Engineer: The target is the bifunctional protein PyrR, or possibly one domain of it: MNTYTKQILSEKELQVMLHRLACELIENHNDFSNTVFIGIQPRGTYLAERLVELLTNEYHIADIPLGLLDITFFRDDFRRTGRPLEANSTAIDFIVENKRVVFIDDVLYTGRSIRAALSAIQSFGRPSEIELLVLIDRRFSRHLPIQPDYSGKQVDAINDERVVVHWKQNDGKDSVEVISKVGELA

The starting minibinder is: GRRRRRRRRRRRLRRELRRDRDEIMEEFIEMYENGDDKEEAFEWFEEKWGRLIRRFLRRRRRLRRR

Predicted complex (target, then binder):
């Protein structure tokens, strides 16, 4: 069995994508006075943190609340295995009611995690609107009618491929890679 | 009145940001994919993008002072 890794975004390319995403957010949210960001655990937290840092330091936007949302108990495969699920921590210490919420995740695949996030957020209030921002959109893999409002790059990975985002604050480098198992040994 | 005129100016500022952002991104992609020097494309992007954002923030500040 062989694995094959292809880099589809370098550190500099990822930085360009972050700038574009930040600018698109500024276009729609202006001064962010009624906006909150929620990173979908576990992987969405790194992108969310990077966007807040960028908006604060280079675009001079102050005080965007950033929350983290665990979706473990809201997934539709929650009870299908006989094994315990590993949960993350939800950290939302602000009011969600009547806010514009931006859900942030690194890869949009089937959309099932986003459906779970929509269910989970209900216990925190009713947002005036919810937007979805992802770095990578695997656009042909949807199980649900879910599309992002903002995306960094669309990727047409096939079923036996996996898209991995590396974040400097977690992995020591910024990159996006596609990992495939070459079917030479079928 | 004044509120209506201010709202019009804000919408125009946002449309101009979108247009200029998209033009810079399109040119960057062309330079990056078709050019001989990828580092030149990134340097060009940083210069153009920096000027775009600084201009936008300056114009937005002027609108808020009223």
């Amino acid at each position: 069995m062989n694995t094959y890794t292809k880099q589809i975004l370098s550190e500099k390319e990822l930085q360009v994508m972050l700038h574009r995403l930040a600018c698109e957010l500024i276009e729609n949210h202006n001064d962010f006075s009624n906006t909150v960001f929620i990173g979908i655990q576990p992987r969405g937290t790194y992108l969310a943190e990077r966007l807040v840092e960028l908006l604060t330091n280079e675009y001079h936007i102050a005080d965007i609340p950033l929350g983290l949302l665990d979706i473990t108990f809201f997934r539709d495969d929650f009870r299908r295995t006989g094994r315990p699920l590993e949960a993350n921590s939800t950290a939302i210490d602000f009011i969600v009611e009547n806010k514009r919420v931006v859900f942030i995740d690194d890869v949009l695949y089937t959309g099932r995690s986003i459906r779970a996030a929509l269910s989970a957020i209900q216990s925190f209030g009713r947002p005036s609107e919810i937007e979805l921002l992802v770095l990578i959109d695997r656009r042909f893999s949807r199980h649900l009618p879910i599309q992002p409002d903002y995306s960094g790059k669309q990727v047409d990975a096939i079923n036996d491929e996996r898209v991995v985002v590396h974040w400097k604050q977690n992995d020591g480098k910024d990159s996006v890679e596609v990992i495939s198992k070459v079917g030479e040994l079928a | 009145g004044r509120r209506r005129r201010r709202r019009r100016r804000r919408r125009r500022l946002r449309r101009e940001l979108r247009r200029d952002r998209d033009e810079i991104m399109e040119e960057f992609i062309e330079m990056y994919e078709n050019g001989d020097d990828k580092e030149e494309a990134f340097e060009w992007f940083e210069e153009k993008w920096g000027r775009l954002i600084r201009r936008f923030l300056r114009r937005r500040r002027r609108l808020r002072r009223r």

Where does it sit?

Analyst: Its two helices cover a mostly helical site, from target Lys12 to Asp31 plus Glu58 to Ile61. All structures and binding effects here are a model's predictions, presumably reasonable but unmeasured.

Engineer: Each candidate mutates the template, the best design so far. Take F28Y with L57G. Binder Phe28 rests on target Val16, and Leu57 on target Tyr59.

Analyst: It ranks far worse, with no reliable pose. Glycine removes a hydrophobic side chain and may loosen the helix, but either mutation could be responsible.

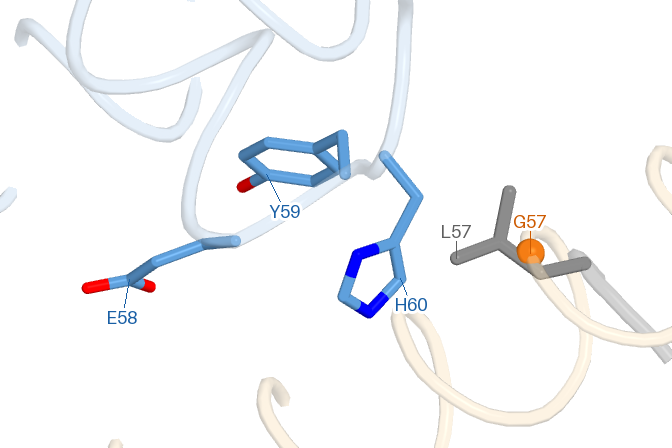
L57G overlaid on the template's pose near target Glu58, Tyr59 and His60, with the old side chain gray, the new orange and target residues blue. Here and below, any dashes link polar atoms that lie close in one sampled model; the text follows the consensus of the predictions, so the two can differ.

Engineer: What about I53L? Binder Ile53 also leans on target Tyr59.

Analyst: The modelled interaction gets much weaker. Leucine touches target Glu58 and Tyr59, but binder Leu17, Trp49 and Arg60 lose contacts. Its different branching probably disturbs the surrounding fit.

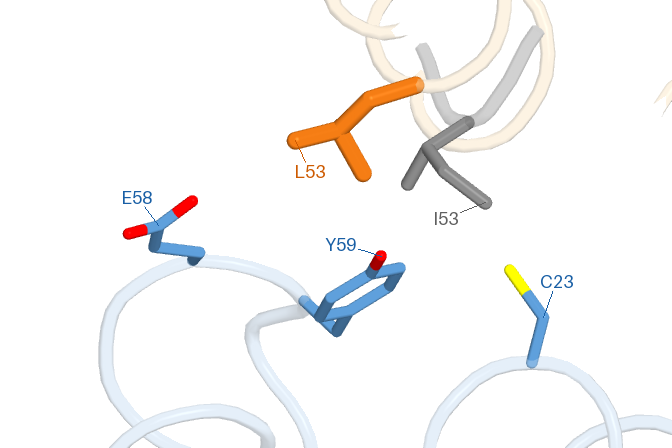
I53L beside target Cys23, Glu58 and Tyr59.

Engineer: And F28M with I53V, changing those same contacts with target Val16 and Tyr59?

Analyst: That is expected to be a far weaker binder, without a dependable pose. Losing a ring and shortening isoleucine could each leave gaps.

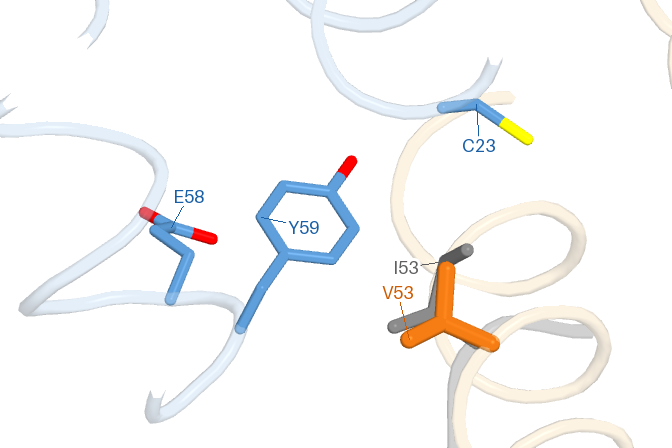
I53V near target Cys23, Glu58 and Tyr59.

Engineer: L57Y puts a ring where leucine meets target Tyr59.

Analyst: It ranks worse. The new tyrosine contacts target His60 instead, suggesting it is too bulky for leucine's place.

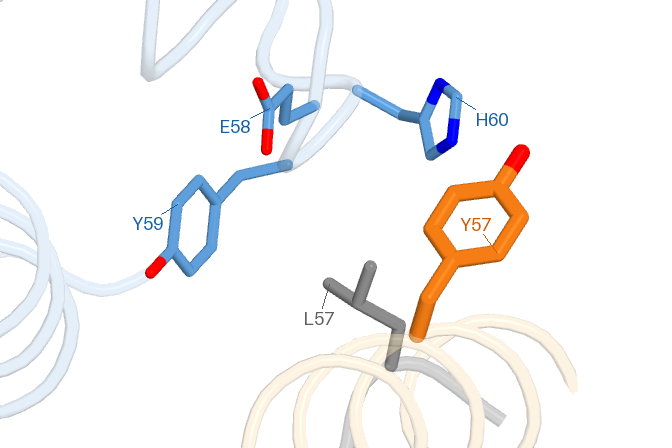
L57Y with target Glu58, Tyr59 and His60.

Engineer: How about I29Q? Binder Ile29 has no consistent target contact.

Analyst: It is predicted to boost binding and joins the template. Glutamine makes no lasting contact either, so the interface doesn't explain the gain.

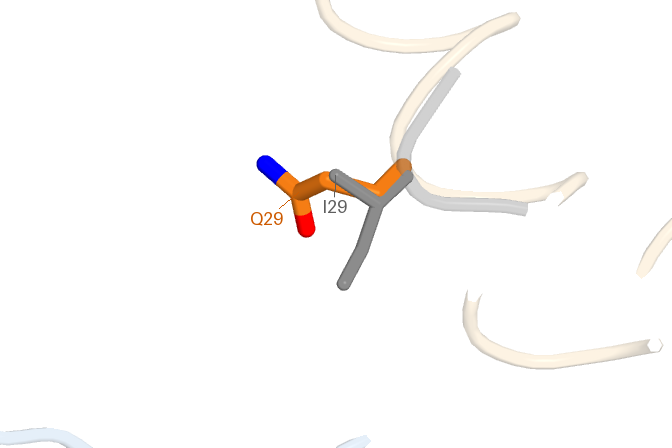
I29Q, with no target residue close enough to draw.

Engineer: In R60Y, the original arginine hydrogen-bonds to the backbone of target Asn30.

Analyst: The ranking is about level, so the template keeps arginine. Tyrosine lies against target Asn30 and Asp31, hydrogen-bonding to the latter's side chain and backbone. That may simply replace what arginine provides.

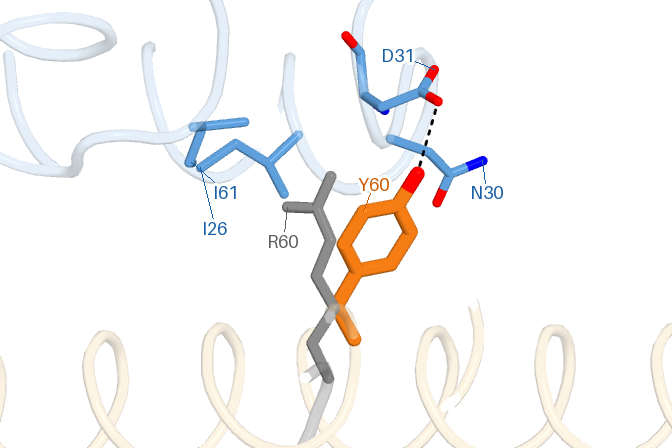
R60Y among target Ile26, Asn30, Asp31 and Ile61.

Engineer: F45Y adds a hydroxyl to a ring touching target Val16 and His19.

Analyst: The modelled interaction weakens. Tyrosine keeps Val16 but loses His19, perhaps because accommodating the polar hydroxyl displaces the ring.

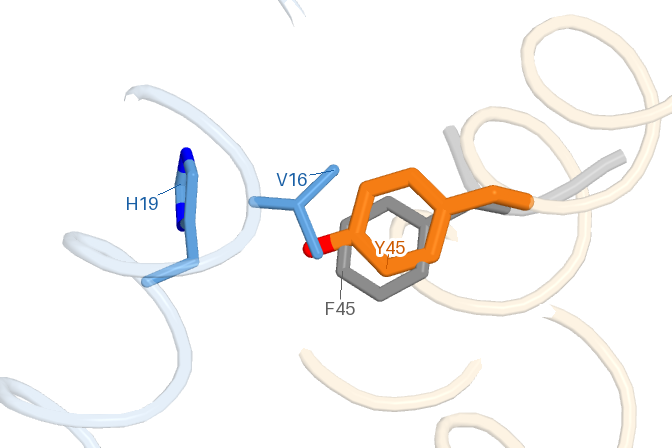
F45Y next to target Val16 and His19.

Engineer: Consider R21M with M25K. Binder Arg21 touches target Cys23 and Glu24 and forms a salt bridge with Glu27. Binder Met25 covers target Val16 and Arg20.

Analyst: The pair ranks far worse, and its placement is uncertain. Methionine cannot form that salt bridge, and lysine brings positive charge toward target Arg20. Either could hurt.

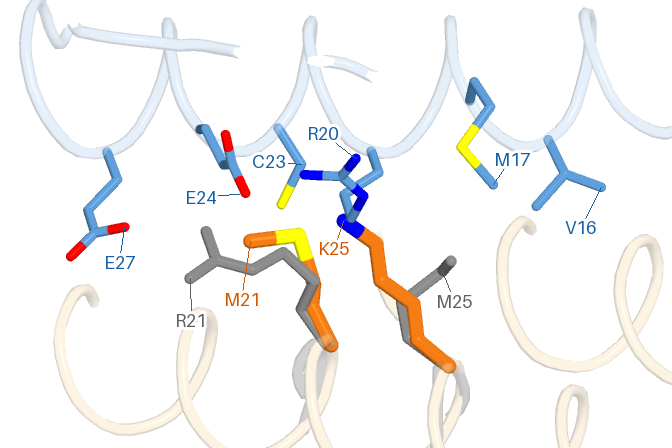
R21M and M25K overlaid on the template's pose, near target Val16, Arg20, Cys23, Glu24 and Glu27.

Engineer: What does R14N do? That arginine lies against target Glu27.

Analyst: It is predicted to diminish binding. Asparagine still touches Glu27 and hydrogen-bonds to its backbone, while binder Trp49 loses a hydrogen bond to target His19. This acidic patch probably prefers a long, positive side chain.

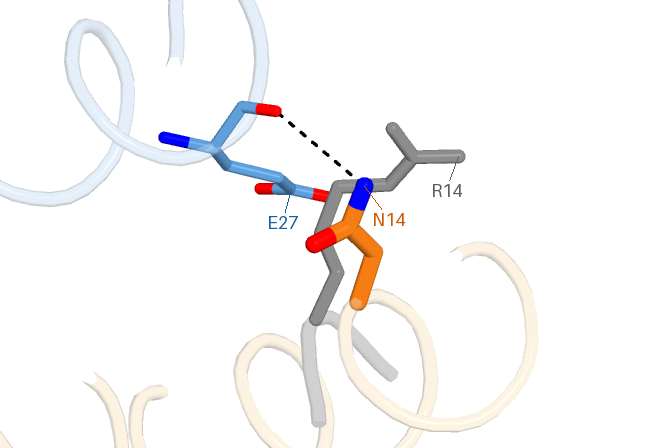
R14N beside target Glu27.

Engineer: And F42M? Binder Phe42 spans target Lys12, Glu13 and Val16.

Analyst: A weaker binder is expected. Methionine misses Glu13, and binder Glu39 loses its salt bridge to target Lys12. The broad ring likely seats this end better.

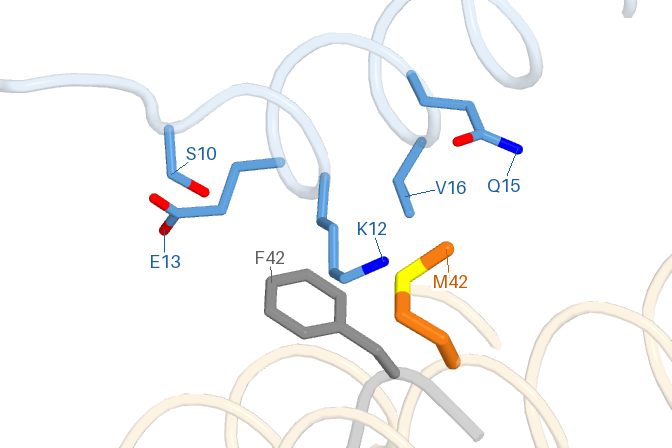
F42M near target Lys12, Glu13 and Val16.

Engineer: Take L17M with W49Y. Binder Leu17 touches target Cys23. Binder Trp49 sits against target His19, Arg20 and Cys23, hydrogen-bonding to His19 and Tyr59.

Analyst: It ranks much worse. Methionine adds target Glu27, and tyrosine keeps the packing but loses the hydrogen bonds. That loss may outweigh contacts gained elsewhere, though neither mutation is isolated.

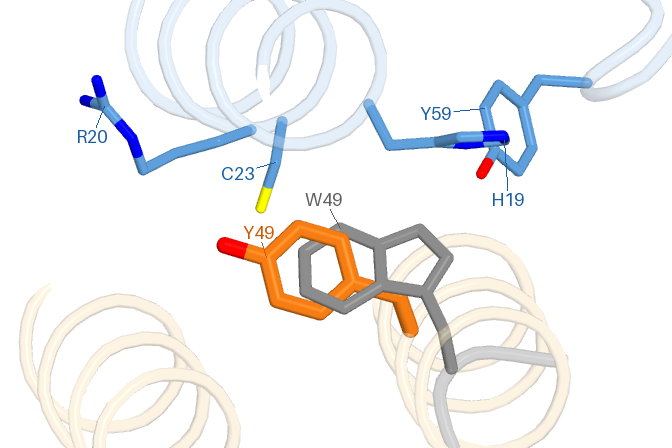
W49Y amid target His19, Arg20, Cys23 and Tyr59.

Engineer: What of F28Y with F45L? Both phenylalanines touch target Val16, and Phe45 also meets His19.

Analyst: Predicted binding drops sharply, and no trustworthy pose emerges. An added hydroxyl or a missing ring could spoil the hydrophobic cover over Val16.

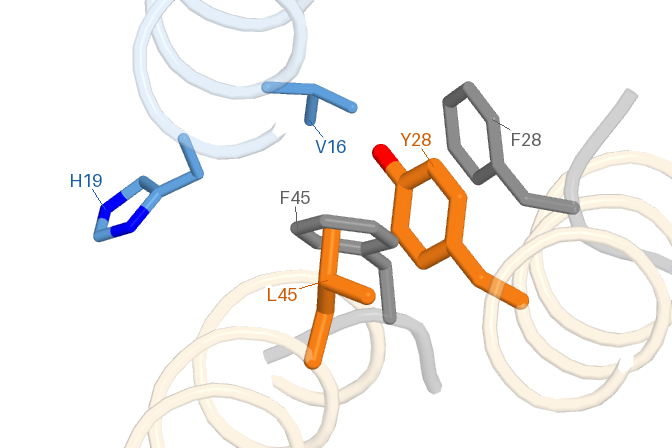
F28Y and F45L around target Val16 and His19.

Engineer: Now G50L with R60Y. Binder Gly50 has no stable contact, and Arg60 bonds to target Asn30's backbone.

Analyst: This ranks better, and both enter the template. Leu50 reaches target Tyr59, Tyr60 lies on target Asn30 and Asp31, and binder Ile53 gains target Cys23. Since R60Y alone changes little, G50L probably drives the gain, by itself or with the tyrosine. Leucine plausibly fills a gap and steadies the helix.

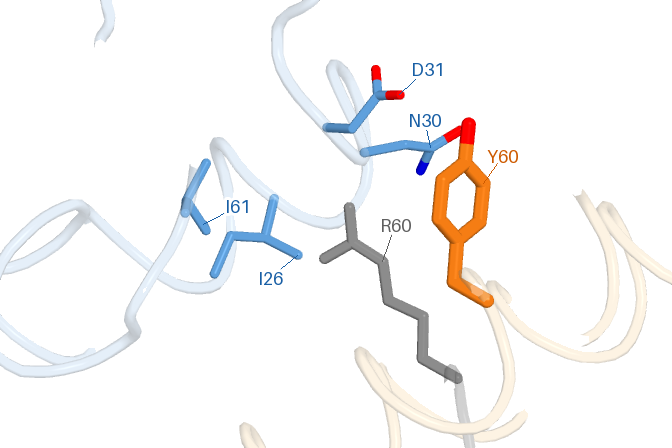
R60Y near target Ile26, Asn30, Asp31 and Ile61.

Engineer: E39Q removes the charge from binder Glu39, which pairs with target Lys12.

Analyst: Predicted binding is essentially unchanged, and glutamate stays. Glutamine hydrogen-bonds to Lys12, so a neutral polar partner seems sufficient.

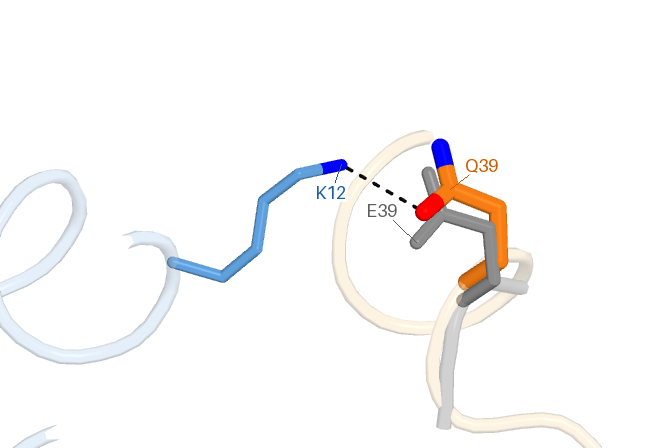
E39Q beside target Lys12.

Engineer: How about R14Y with R64W? Binder Arg14 now rests on target Glu27, hydrogen-bonding to its backbone and to Asn28. Binder Arg64 forms a salt bridge with target Asp31.

Analyst: The modelled interaction gets far weaker. The pose moves, Tyr14 touches Glu27 and bonds to target Asn30, and Trp64 finds no steady partner. Removing positive charges beside acidic residues is a likely cause, though their shares are unknown.

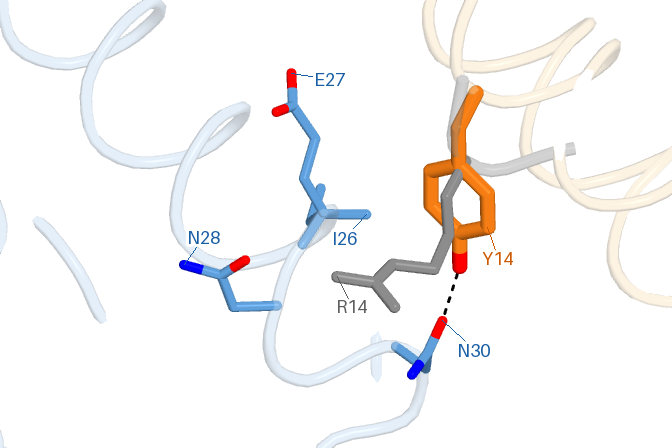
R14Y with target Ile26, Glu27, Asn28 and Asn30.

Engineer: And L17I, where leucine contacts target Cys23 and Glu27?

Analyst: It ranks about the same, so leucine remains. Isoleucine keeps those contacts, suggesting that either branching pattern fits.

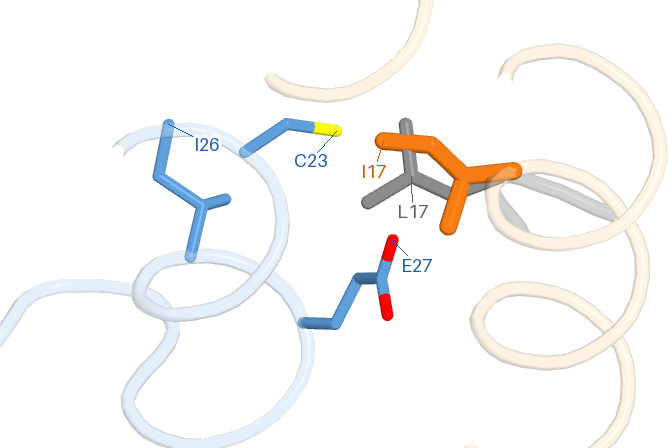
L17I against target Cys23, Ile26 and Glu27.

Engineer: Which design comes out best overall?

Analyst: The one carrying I29Q, G50L and R60Y, which ranks better than the start and has a confidently predicted interface: GRRRRRRRRRRRLRRELRRDRDEIMEEFQEMYENGDDKEEAFEWFEEKWLRLIRRFLRRYRRLRRR

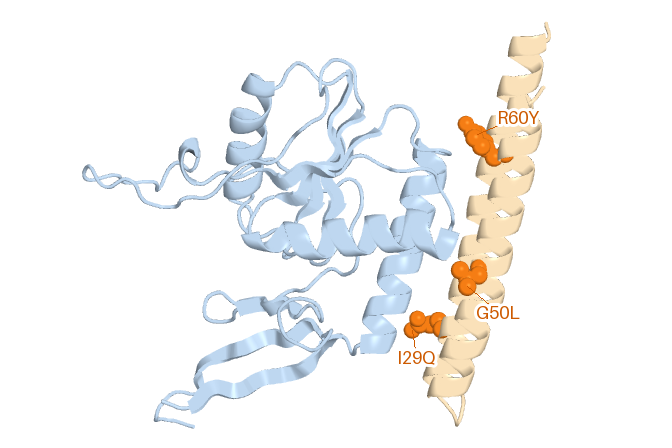
The final complex, with the target pale blue, the binder pale orange and side chains differing from the start as orange spheres.

Engineer: So what does this target want?

Analyst: The predictions favor a hydrophobic core with polar edges. Around target Val16, keep binder Phe42 and Phe45. Target Tyr59 suits aliphatic side chains: Leu50, Ile53 and Leu57. Binder Arg14, Arg18 and Arg21 complement target Glu27, and Arg64 complements Asp31. Binder Arg21, Met25, Phe28, Trp49 and Arg64 look worth keeping, though they change only in paired mutations, and Arg18 is untested.

Binder position 17 accepts leucine or isoleucine, 39 glutamate or glutamine, and 60 arginine or tyrosine. Glutamine is favored at 29, away from the interface. Avoid a hydroxyl at 45, methionine at 42, leucine at 53, tyrosine at 57, and stripping positive charge from beside the target's acidic patch.